Student: The target is a CARD domain-containing protein from Bursaphelenchus, and its mostly helical site mixes hydrophobic side chains with acids and bases. How does a nanobody cover the greasy parts without stranding the charges?

Target sequence: MNITEHSAEIPLNPSRQQLEHEKSLNMERVRKQLTDVNIRDLVPTLVARQVLRTYEMSTVYSKTDPDGQLDKLIELLRTRNHWLGPLIDALIRSGQTTVAENLLRHTQSEM

Starting nanobody: DVQLQASGGGSVQAGGSLRLSCVASQNILGFYAMGWYRQVPGSQRERVALITKSSTDYAGSVEGRFTISRDNAKNSIYLQMNNLKPEDSAVYYCRALSSGPYWGQGTQVTVSS

Predicted complex (target, then binder):
């Protein structure tokens, strides 16, 4: 056991811990948690945090209904690394802090 | 495991100020957010303030009077509490929002008339 055994004996790097947490999330539950959130309010922060590119912002905005915007956002998030922290930040900035807390609280029990 | 050590509570007259501190055992850049919650006996803990890398959020009852801040080099967050009122009396808890629920020990704040 070369590198792997060494890693098992040291504390997890916070960035590695976040990546592992993100991979464990059930995206259908994430979608459900966001059902009543105005998706348009999240996009500017997600662009600023480089989760979404500017042209992807347009694809979300082009959907005419909230479910379509949510579906597009979820589709884009599934293809990203490091999306959960920026999403939590966007939720808090948009006044959706309770949603952010619930999203994190419930994800621990889902794989 | 994450350990959070909260301090700075005490007794103060109404209109006074206190500053709470919370030191984490890990690099706080690894958390999604950190914040302060408070609880009076017989009630649920209520959110007072949260801070992320780029944003803050406050309960309406404390906005304009309380300021949350962070110092990444010291792995700490702070709560500056100004113009304290008797209804601010509670046990204050530090929290880190991460893959698990991490809470600090409570620190008592008592505001007398």
């Amino acid at each position: 056991m070369n590198i792997t055994e060494h890693s098992a004996e040291i504390p997890l790097n916070p960035s590695r811990q976040q990546l592992e947490h993100e991979k464990s999330l059930n995206m259908e539950r994430v979608r459900k948690q966001l059902t009543d959130v105005n998706i348009r309010d999240l996009v500017p922060t997600l662009v600023a945090r480089q989760v979404l590119r500017t042209y992807e912002m347009s694809t979300v905005y082009s959907k005419t209904d909230p479910d379509g915007q949510l579906d597009k956002l979820i589709e884009l998030l599934r293809t990203r690394n490091h999306w959960l922290g920026p999403l939590i930040d966007a939720l808090i900035r948009s006044g959706q802090t309770t949603v952010a807390e619930n999203l994190l609280r419930h994800t621990q029990s889902e794989m | 495991d994450v350990q959070l050590q909260a301090s700075g509570g005490g007794s103060v007259q109404a209109g006074g100020s206190l500053r709470l501190s919370c030191v984490a055992s890990q690099n706080i850049l690894g958390f999604y957010a950190m914040g302060w919650y408070r609880q009076v006996p017989g009630s649920q803990r209520e959110r007072v303030a949260l801070i992320t890398k780029s944003s803050t959020d406050y309960a309406g009852s404390v906005e304009g009077r309380f300021t949350i801040s962070r110092d990444n080099a010291k792995n700490s967050i702070y709560l500056q509490m100004n113009n304290l009122k008797p209804e601010d009396s509670a046990v204050y808890y530090c929290r880190a929002l991460s893959s698990g629920p991490y809470w600090g020990q409570g620190t008592q704040v008592t505001v007398s008339s």

Tutor: We can compare each candidate with the baseline, the best design so far. All structures and outcomes here are model predictions, and none is an experimental measurement.

Student: What about Y32->E in the binder's CDR1? The tyrosine lies against target Q18, H21, L84, G85, I88 and L104, and hydrogen-bonds to H21.

Tutor: Predicted affinity is far lower, and no reliable binding mode emerges. A short, charged side chain probably cannot replace a ring on this largely hydrophobic patch.

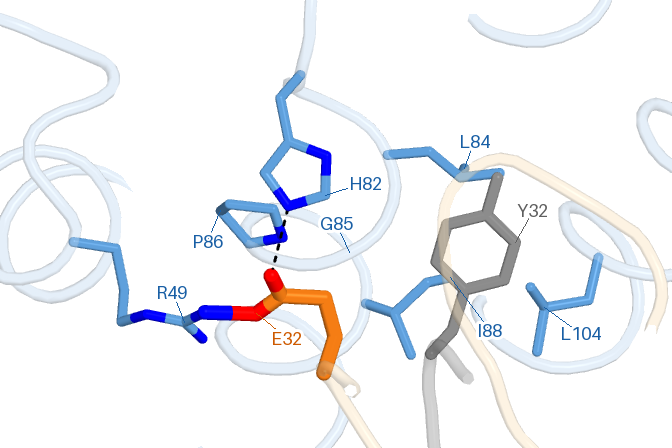
Y32->E near target L84, I88 and L104, with the old side chain gray, the new one orange and target residues blue. Each close-up shows one of several predicted models, with close polar atoms joined by dashes; the description keeps to bonds found in a majority of the models.

Student: And L50->G/G100->S? L50 in CDR2 touches target T97, while G100 in CDR3 has no consistent partner.

Tutor: The pair is predicted to be strongly deleterious. Neither new residue holds a contact, the binder shifts, and its D57 loses a hydrogen bond to target T97. Removing the leucine may leave a gap, though the serine could also contribute.

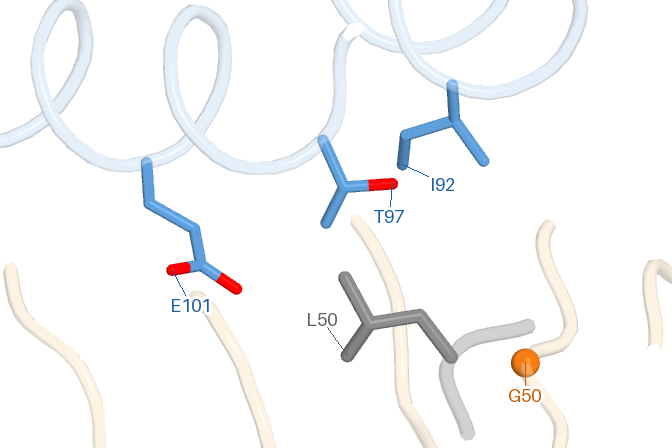
L50->G beside target I92, T97 and E101.

Student: The CDR2 serines S54 and S55 both hydrogen-bond to target D89. What does S54->K/S55->Y do?

Tutor: It is predicted to impair binding severely, leaving no dependable placement. Two bulky side chains may crowd the spot where small hydroxyls meet the carboxylate.

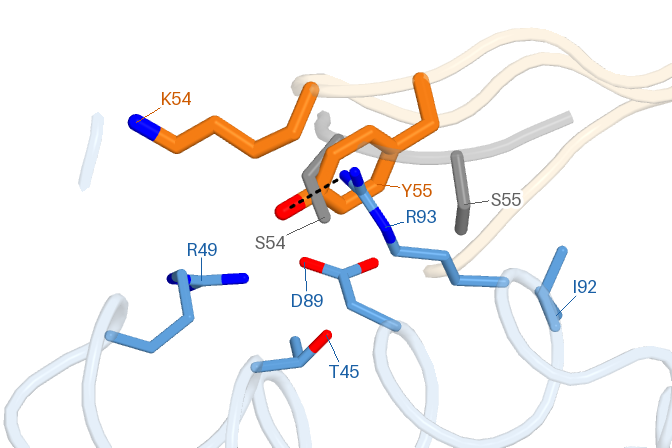
S54->K/S55->Y near target R49, D89 and R93.

Student: How about N27->F/R95->K? N27 in CDR1 makes no lasting contact. R95 in CDR3 forms a salt bridge with target E101, close to the like charge of target R105.

Tutor: Predicted affinity decreases. Lysine keeps the bridge and F27 finds no partner, but the binder moves and its S99 leaves target H21. Either change could be responsible.

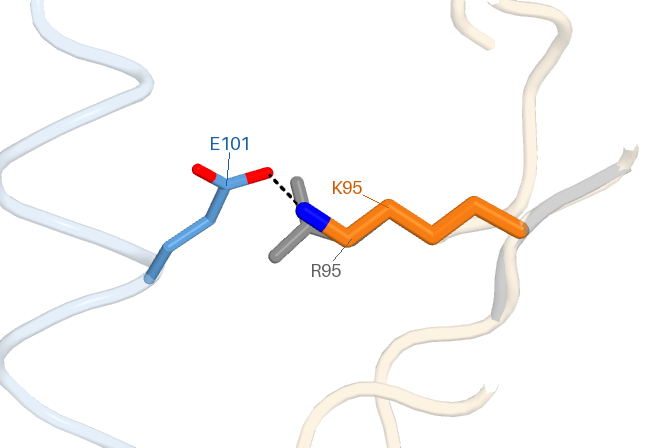
R95->K beside target E101, with the old binder laid onto the new pose.

Student: What of S54->I/S99->R? S54 bonds to target D89, and S99 in CDR3 rests on target H21.

Tutor: This is predicted to improve binding, and it becomes the baseline. I54 lies against target R49 and D89, while R99 stays on H21. Binder K53 gains target L12, although S55 loses its bond to D89. Added packing may outweigh the lost hydrogen bonds, but neither change earns the credit alone.

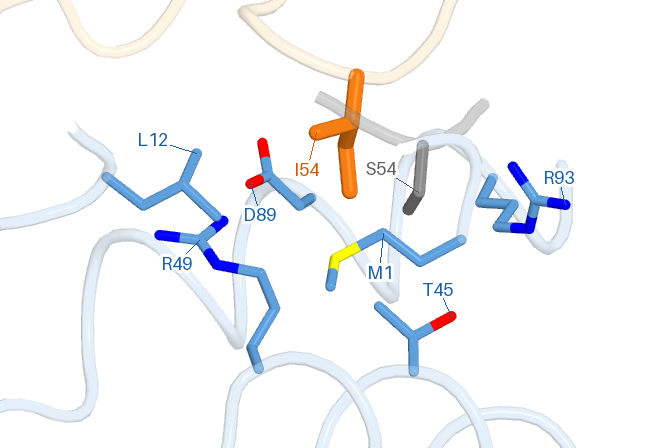
S54->I among target T45, R49, D89 and R93.

Student: Suppose Y32->L replaces the ring spanning target H21, L84, I88 and their neighbors?

Tutor: Predicted affinity decreases sharply, with no credible docked arrangement. Hydrophobicity alone seems insufficient, since leucine lacks tyrosine's reach, flat face and hydroxyl.

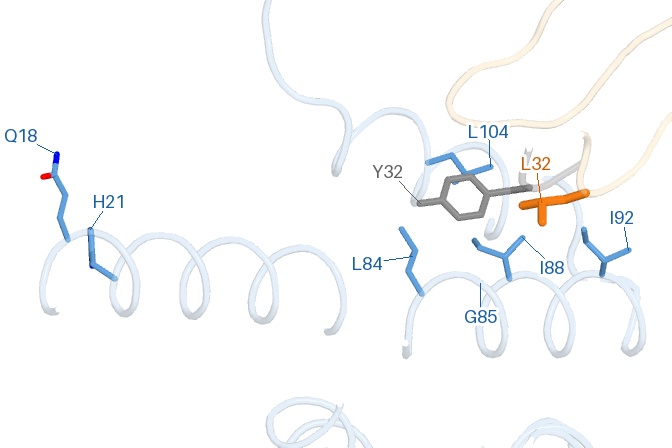
Y32->L facing target H21, L84, I88 and L104.

Student: And T52->N/R95->G? T52 in CDR2 hydrogen-bonds to target D89, and R95 pairs with target E101.

Tutor: Together they are predicted to be highly deleterious, and the binder's position becomes uncertain. Disturbing the partners of both target acids at once is a plausible cause.

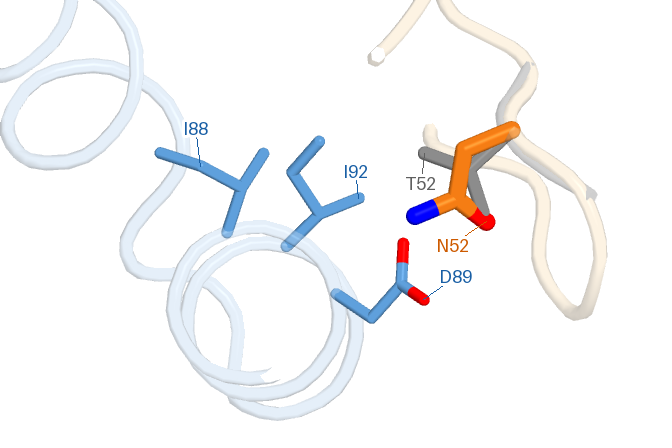
T52->N near target I88, D89 and I92, with the variant laid onto the earlier pose.

Student: What happens with L29->I/R95->G? L29 in CDR1 grazes target I10, P11 and Q18, and R95 has its bridge to target E101.

Tutor: Predicted affinity is lower. I29 only brushes target Q18, G95 holds no contact, and binder K53 leaves target L12. The missing salt bridge is the likeliest cost, though it is not isolated.

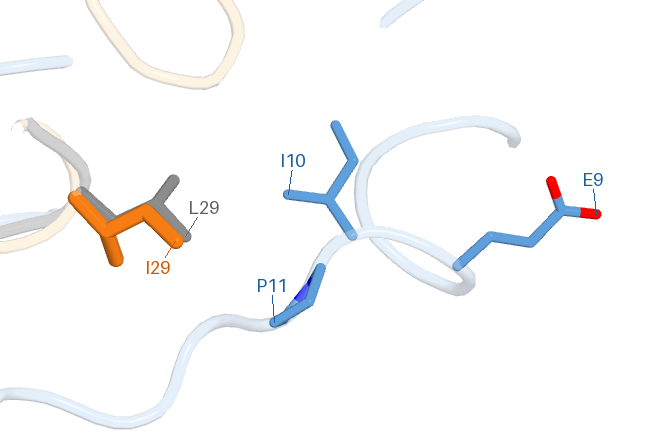
L29->I beside target E9, I10 and P11.

Student: How does Y32->L/K53->R fare? Y32 covers the hydrophobic patch, and K53 in CDR2 leans on target L12.

Tutor: It is predicted to impair binding greatly, with no trustworthy pose. The leucine change does that by itself, so we learn little about arginine.

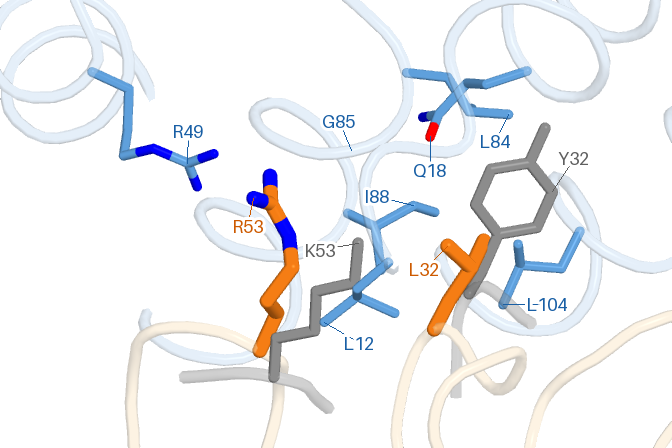
Y32->L/K53->R with target L12, R49, L84 and I88.

Student: What about T52->S, where threonine bonds to target D89?

Tutor: Predicted affinity increases, so the baseline now includes S52. The bond survives, while the backbone of binder I54 bonds to D89 and binder S55 bonds to that residue's backbone. Binder L50 moves from target T97 to I92. Dropping the methyl group probably lets the loop settle more comfortably.

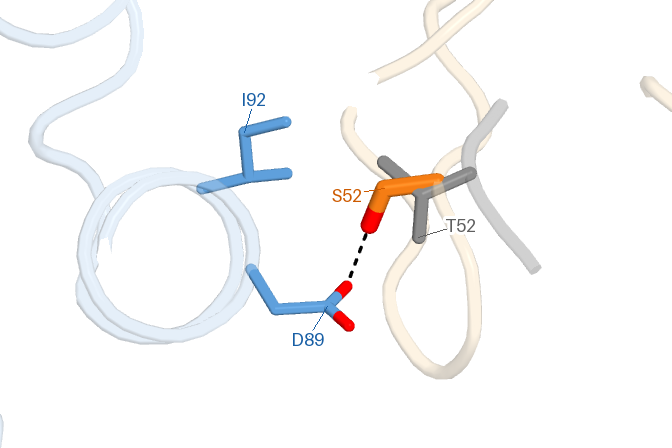
T52->S beside target D89 and I92.

Student: And K53->F/I54->W? Both old residues now touch target R49. K53 also bonds to the backbone of target P11, and the I54 backbone bonds to target D89 and R93.

Tutor: The pair is predicted to be neutral, so the baseline stays. F53 meets target I10 and L12, and W54 meets I10, R49 and D89. The extra packing may just offset lost hydrogen bonds, including the one to P11.

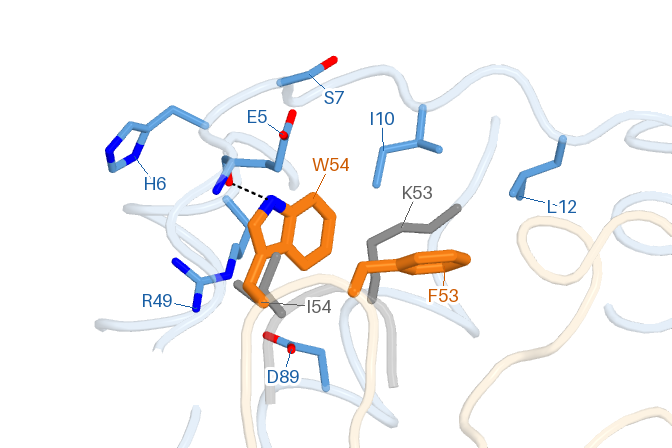
K53->F/I54->W near target I10, L12, R49 and D89.

Student: What does I54->S/R99->G do? I54 sits against target R49, while R99 touches target H21 and bonds to S24.

Tutor: It is predicted to be deleterious. S54 hydrogen-bonds to target D89 and R93, and the G99 backbone to target H106, but the packing at both positions disappears. Those polar bonds apparently do not repay the loss, and glycine may also loosen CDR3.

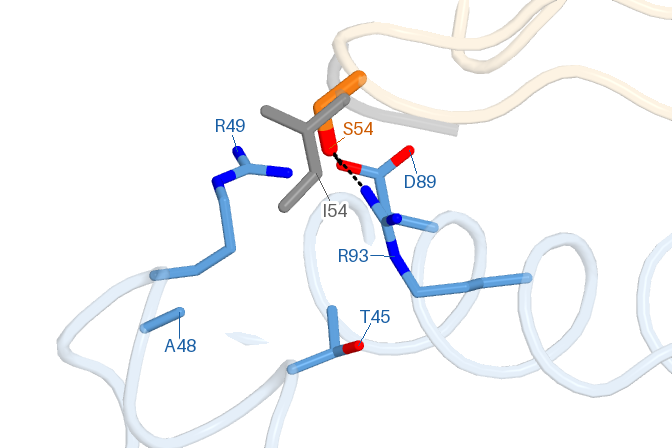
I54->S among target R49, D89 and R93.

Student: How about S52->F/K53->R? S52 bonds to target D89, and K53 contacts target P11 and R49.

Tutor: Predicted affinity is much lower. F52 presses on target D89, I92 and R93, the binder shifts, and its I54 and S55 lose hydrogen bonds. R53 gains a bond to target Q18 but sits near the positive R49. I suspect the ring displaces the loop, perhaps aided by charge repulsion.

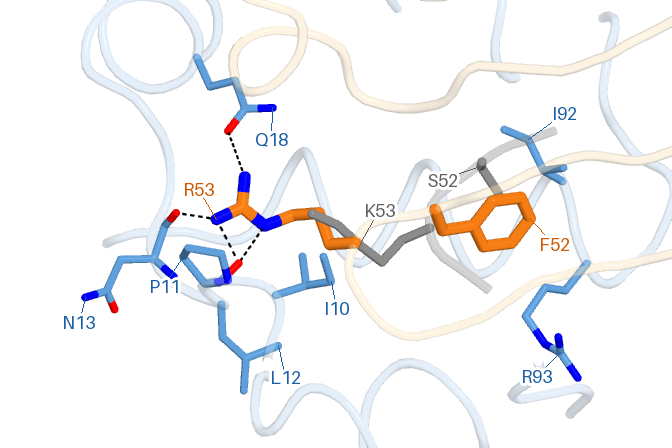
S52->F/K53->R with target P11, L12, Q18, I92 and R93.

Student: D57 in CDR2 hydrogen-bonds to target T97. What if D57->K reverses its charge?

Tutor: Predicted affinity is about the same, and the baseline keeps aspartate. Lysine lies along target G95 and T97, while binder R47 bonds to T97. This uncharged edge seems to accept either charge.

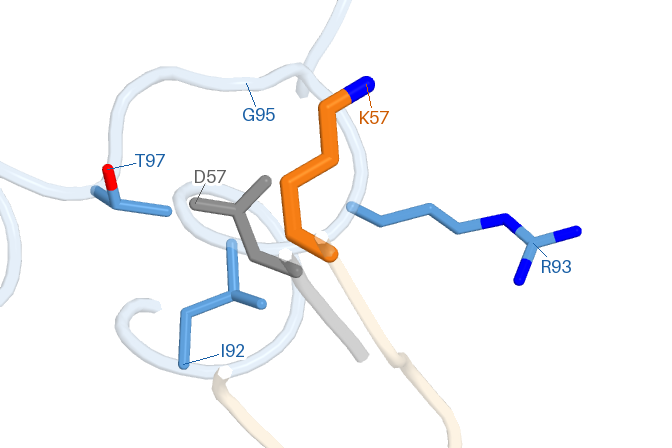
D57->K beside target G95 and T97.

Student: And P101->E in the binder's CDR3, where proline has no regular target contact?

Tutor: That is predicted to be neutral and is not kept. The glutamate only skims target R105, presumably too loosely for a useful salt bridge.

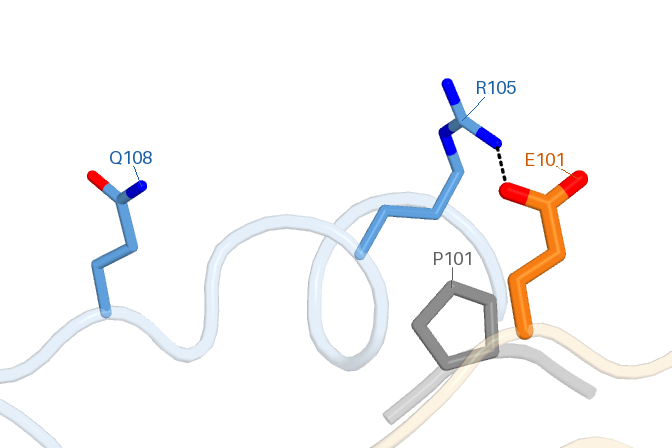
Binder P101->E near target R105 and Q108.

Student: What about G30->D/P101->L? G30 in CDR1 bonds through its backbone to target Q18, and P101 still lacks a partner.

Tutor: The pair is predicted to be beneficial and becomes the baseline. The pose adjusts, D30 keeps the backbone bond, and binder L101 settles against target E101, L104 and R105. Leucine plausibly extends the hydrophobic contact, using the carbon stems of the charged residues too, but aspartate's share is unknown.

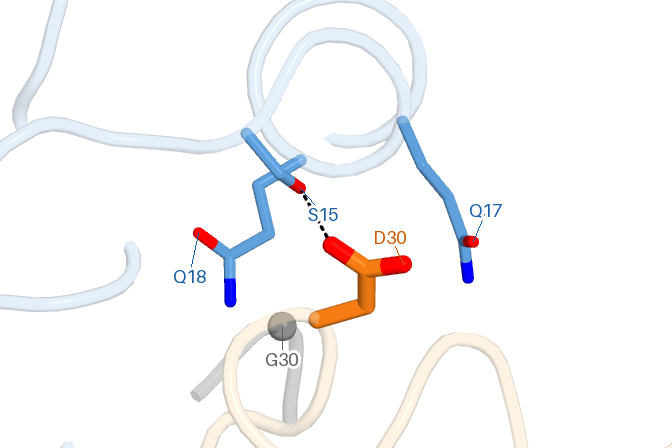
G30->D near target S15, Q17 and Q18.

Student: How does R99->K fare, given arginine's contact with target H21 and bond to S24?

Tutor: Predicted affinity is essentially unchanged, so R99 stays. Lysine still rests on H21 without the S24 bond, which suggests that bond adds little.

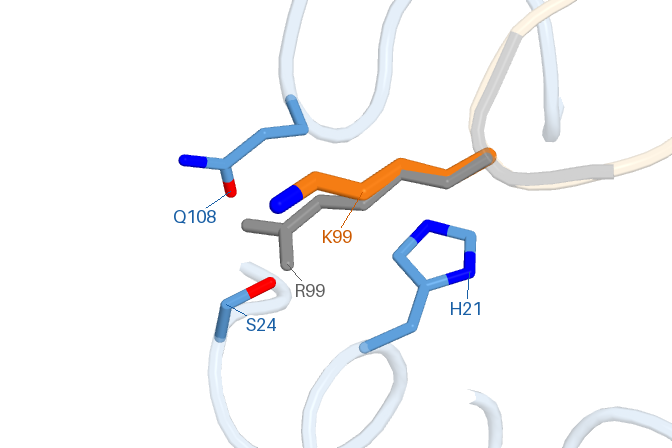
R99->K beside target H21 and S24.

Student: And Y32->I/G100->A? Y32 spans its patch from target Q18 to L104, and G100 just brushes L104.

Tutor: Predicted affinity decreases greatly. I32 retains target L84, G85 and I88 but loses Q18, H21 and L104, while A100 grazes target Q108. The binder shifts, breaking its bonds to target Q18 and P11. As with leucine, the side chain is probably too short, although alanine's part is not separated.

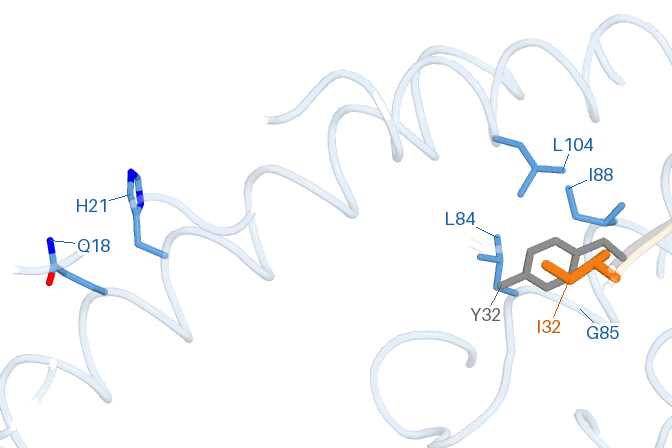
Y32->I facing target Q18, H21, L84, I88 and L104.

Student: What of D30->N/S52->D? The D30 backbone bonds to target Q18, and S52 to target D89.

Tutor: This is predicted to impair binding severely, and no convincing complex forms. The likely problem is a carboxylate replacing a hydrogen-bond donor beside the negative D89, though N30 could contribute.

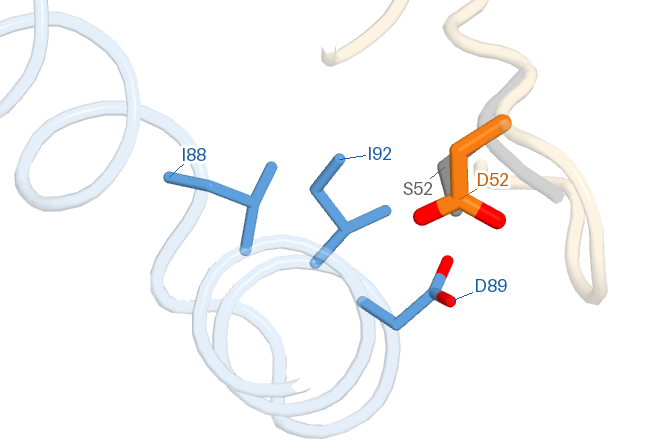
S52->D near target I88, D89 and I92, with the variant laid onto the earlier pose.

Student: Which design is best overall?

Tutor: The one carrying G30->D/T52->S/S54->I/S99->R/P101->L. Its predicted affinity is far higher than the starting design's, and its interface is modelled with confidence.

Final sequence: DVQLQASGGGSVQAGGSLRLSCVASQNILDFYAMGWYRQVPGSQRERVALISKISTDYAGSVEGRFTISRDNAKNSIYLQMNNLKPEDSAVYYCRALSRGLYWGQGTQVTVSS

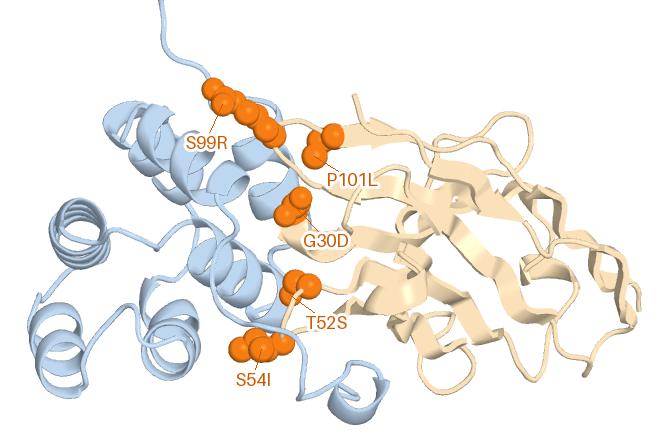
The final complex, with the target pale blue, the binder pale orange and side chains that differ from the start as orange spheres.

Student: So what does this target want from a binder?

Tutor: The predictions favor tyrosine at binder position 32, covering target L84, G85, I88 and L104 while bonding to H21. They also favor partners for both target acids: a small serine at 52 for D89, and R95 for E101, alongside framework Y37 and R47.

Around that core, they favor designs with side chains that pack: isoleucine at 54 against target R49, arginine or lysine at 99 against H21, and leucine at 101 against L104 and R105. Those gains come from paired changes, so individual credit is less certain. Binder position 57 tolerates a charge reversal, and aromatics at 53 and 54 together bring no net gain.

The predictions argue against an acidic or aliphatic replacement for Y32. With the same caution about pairs, they also disfavor bulk or negative charge at 52, lysine and tyrosine together at 54 and 55, and glycine in place of L50, R95 or R99.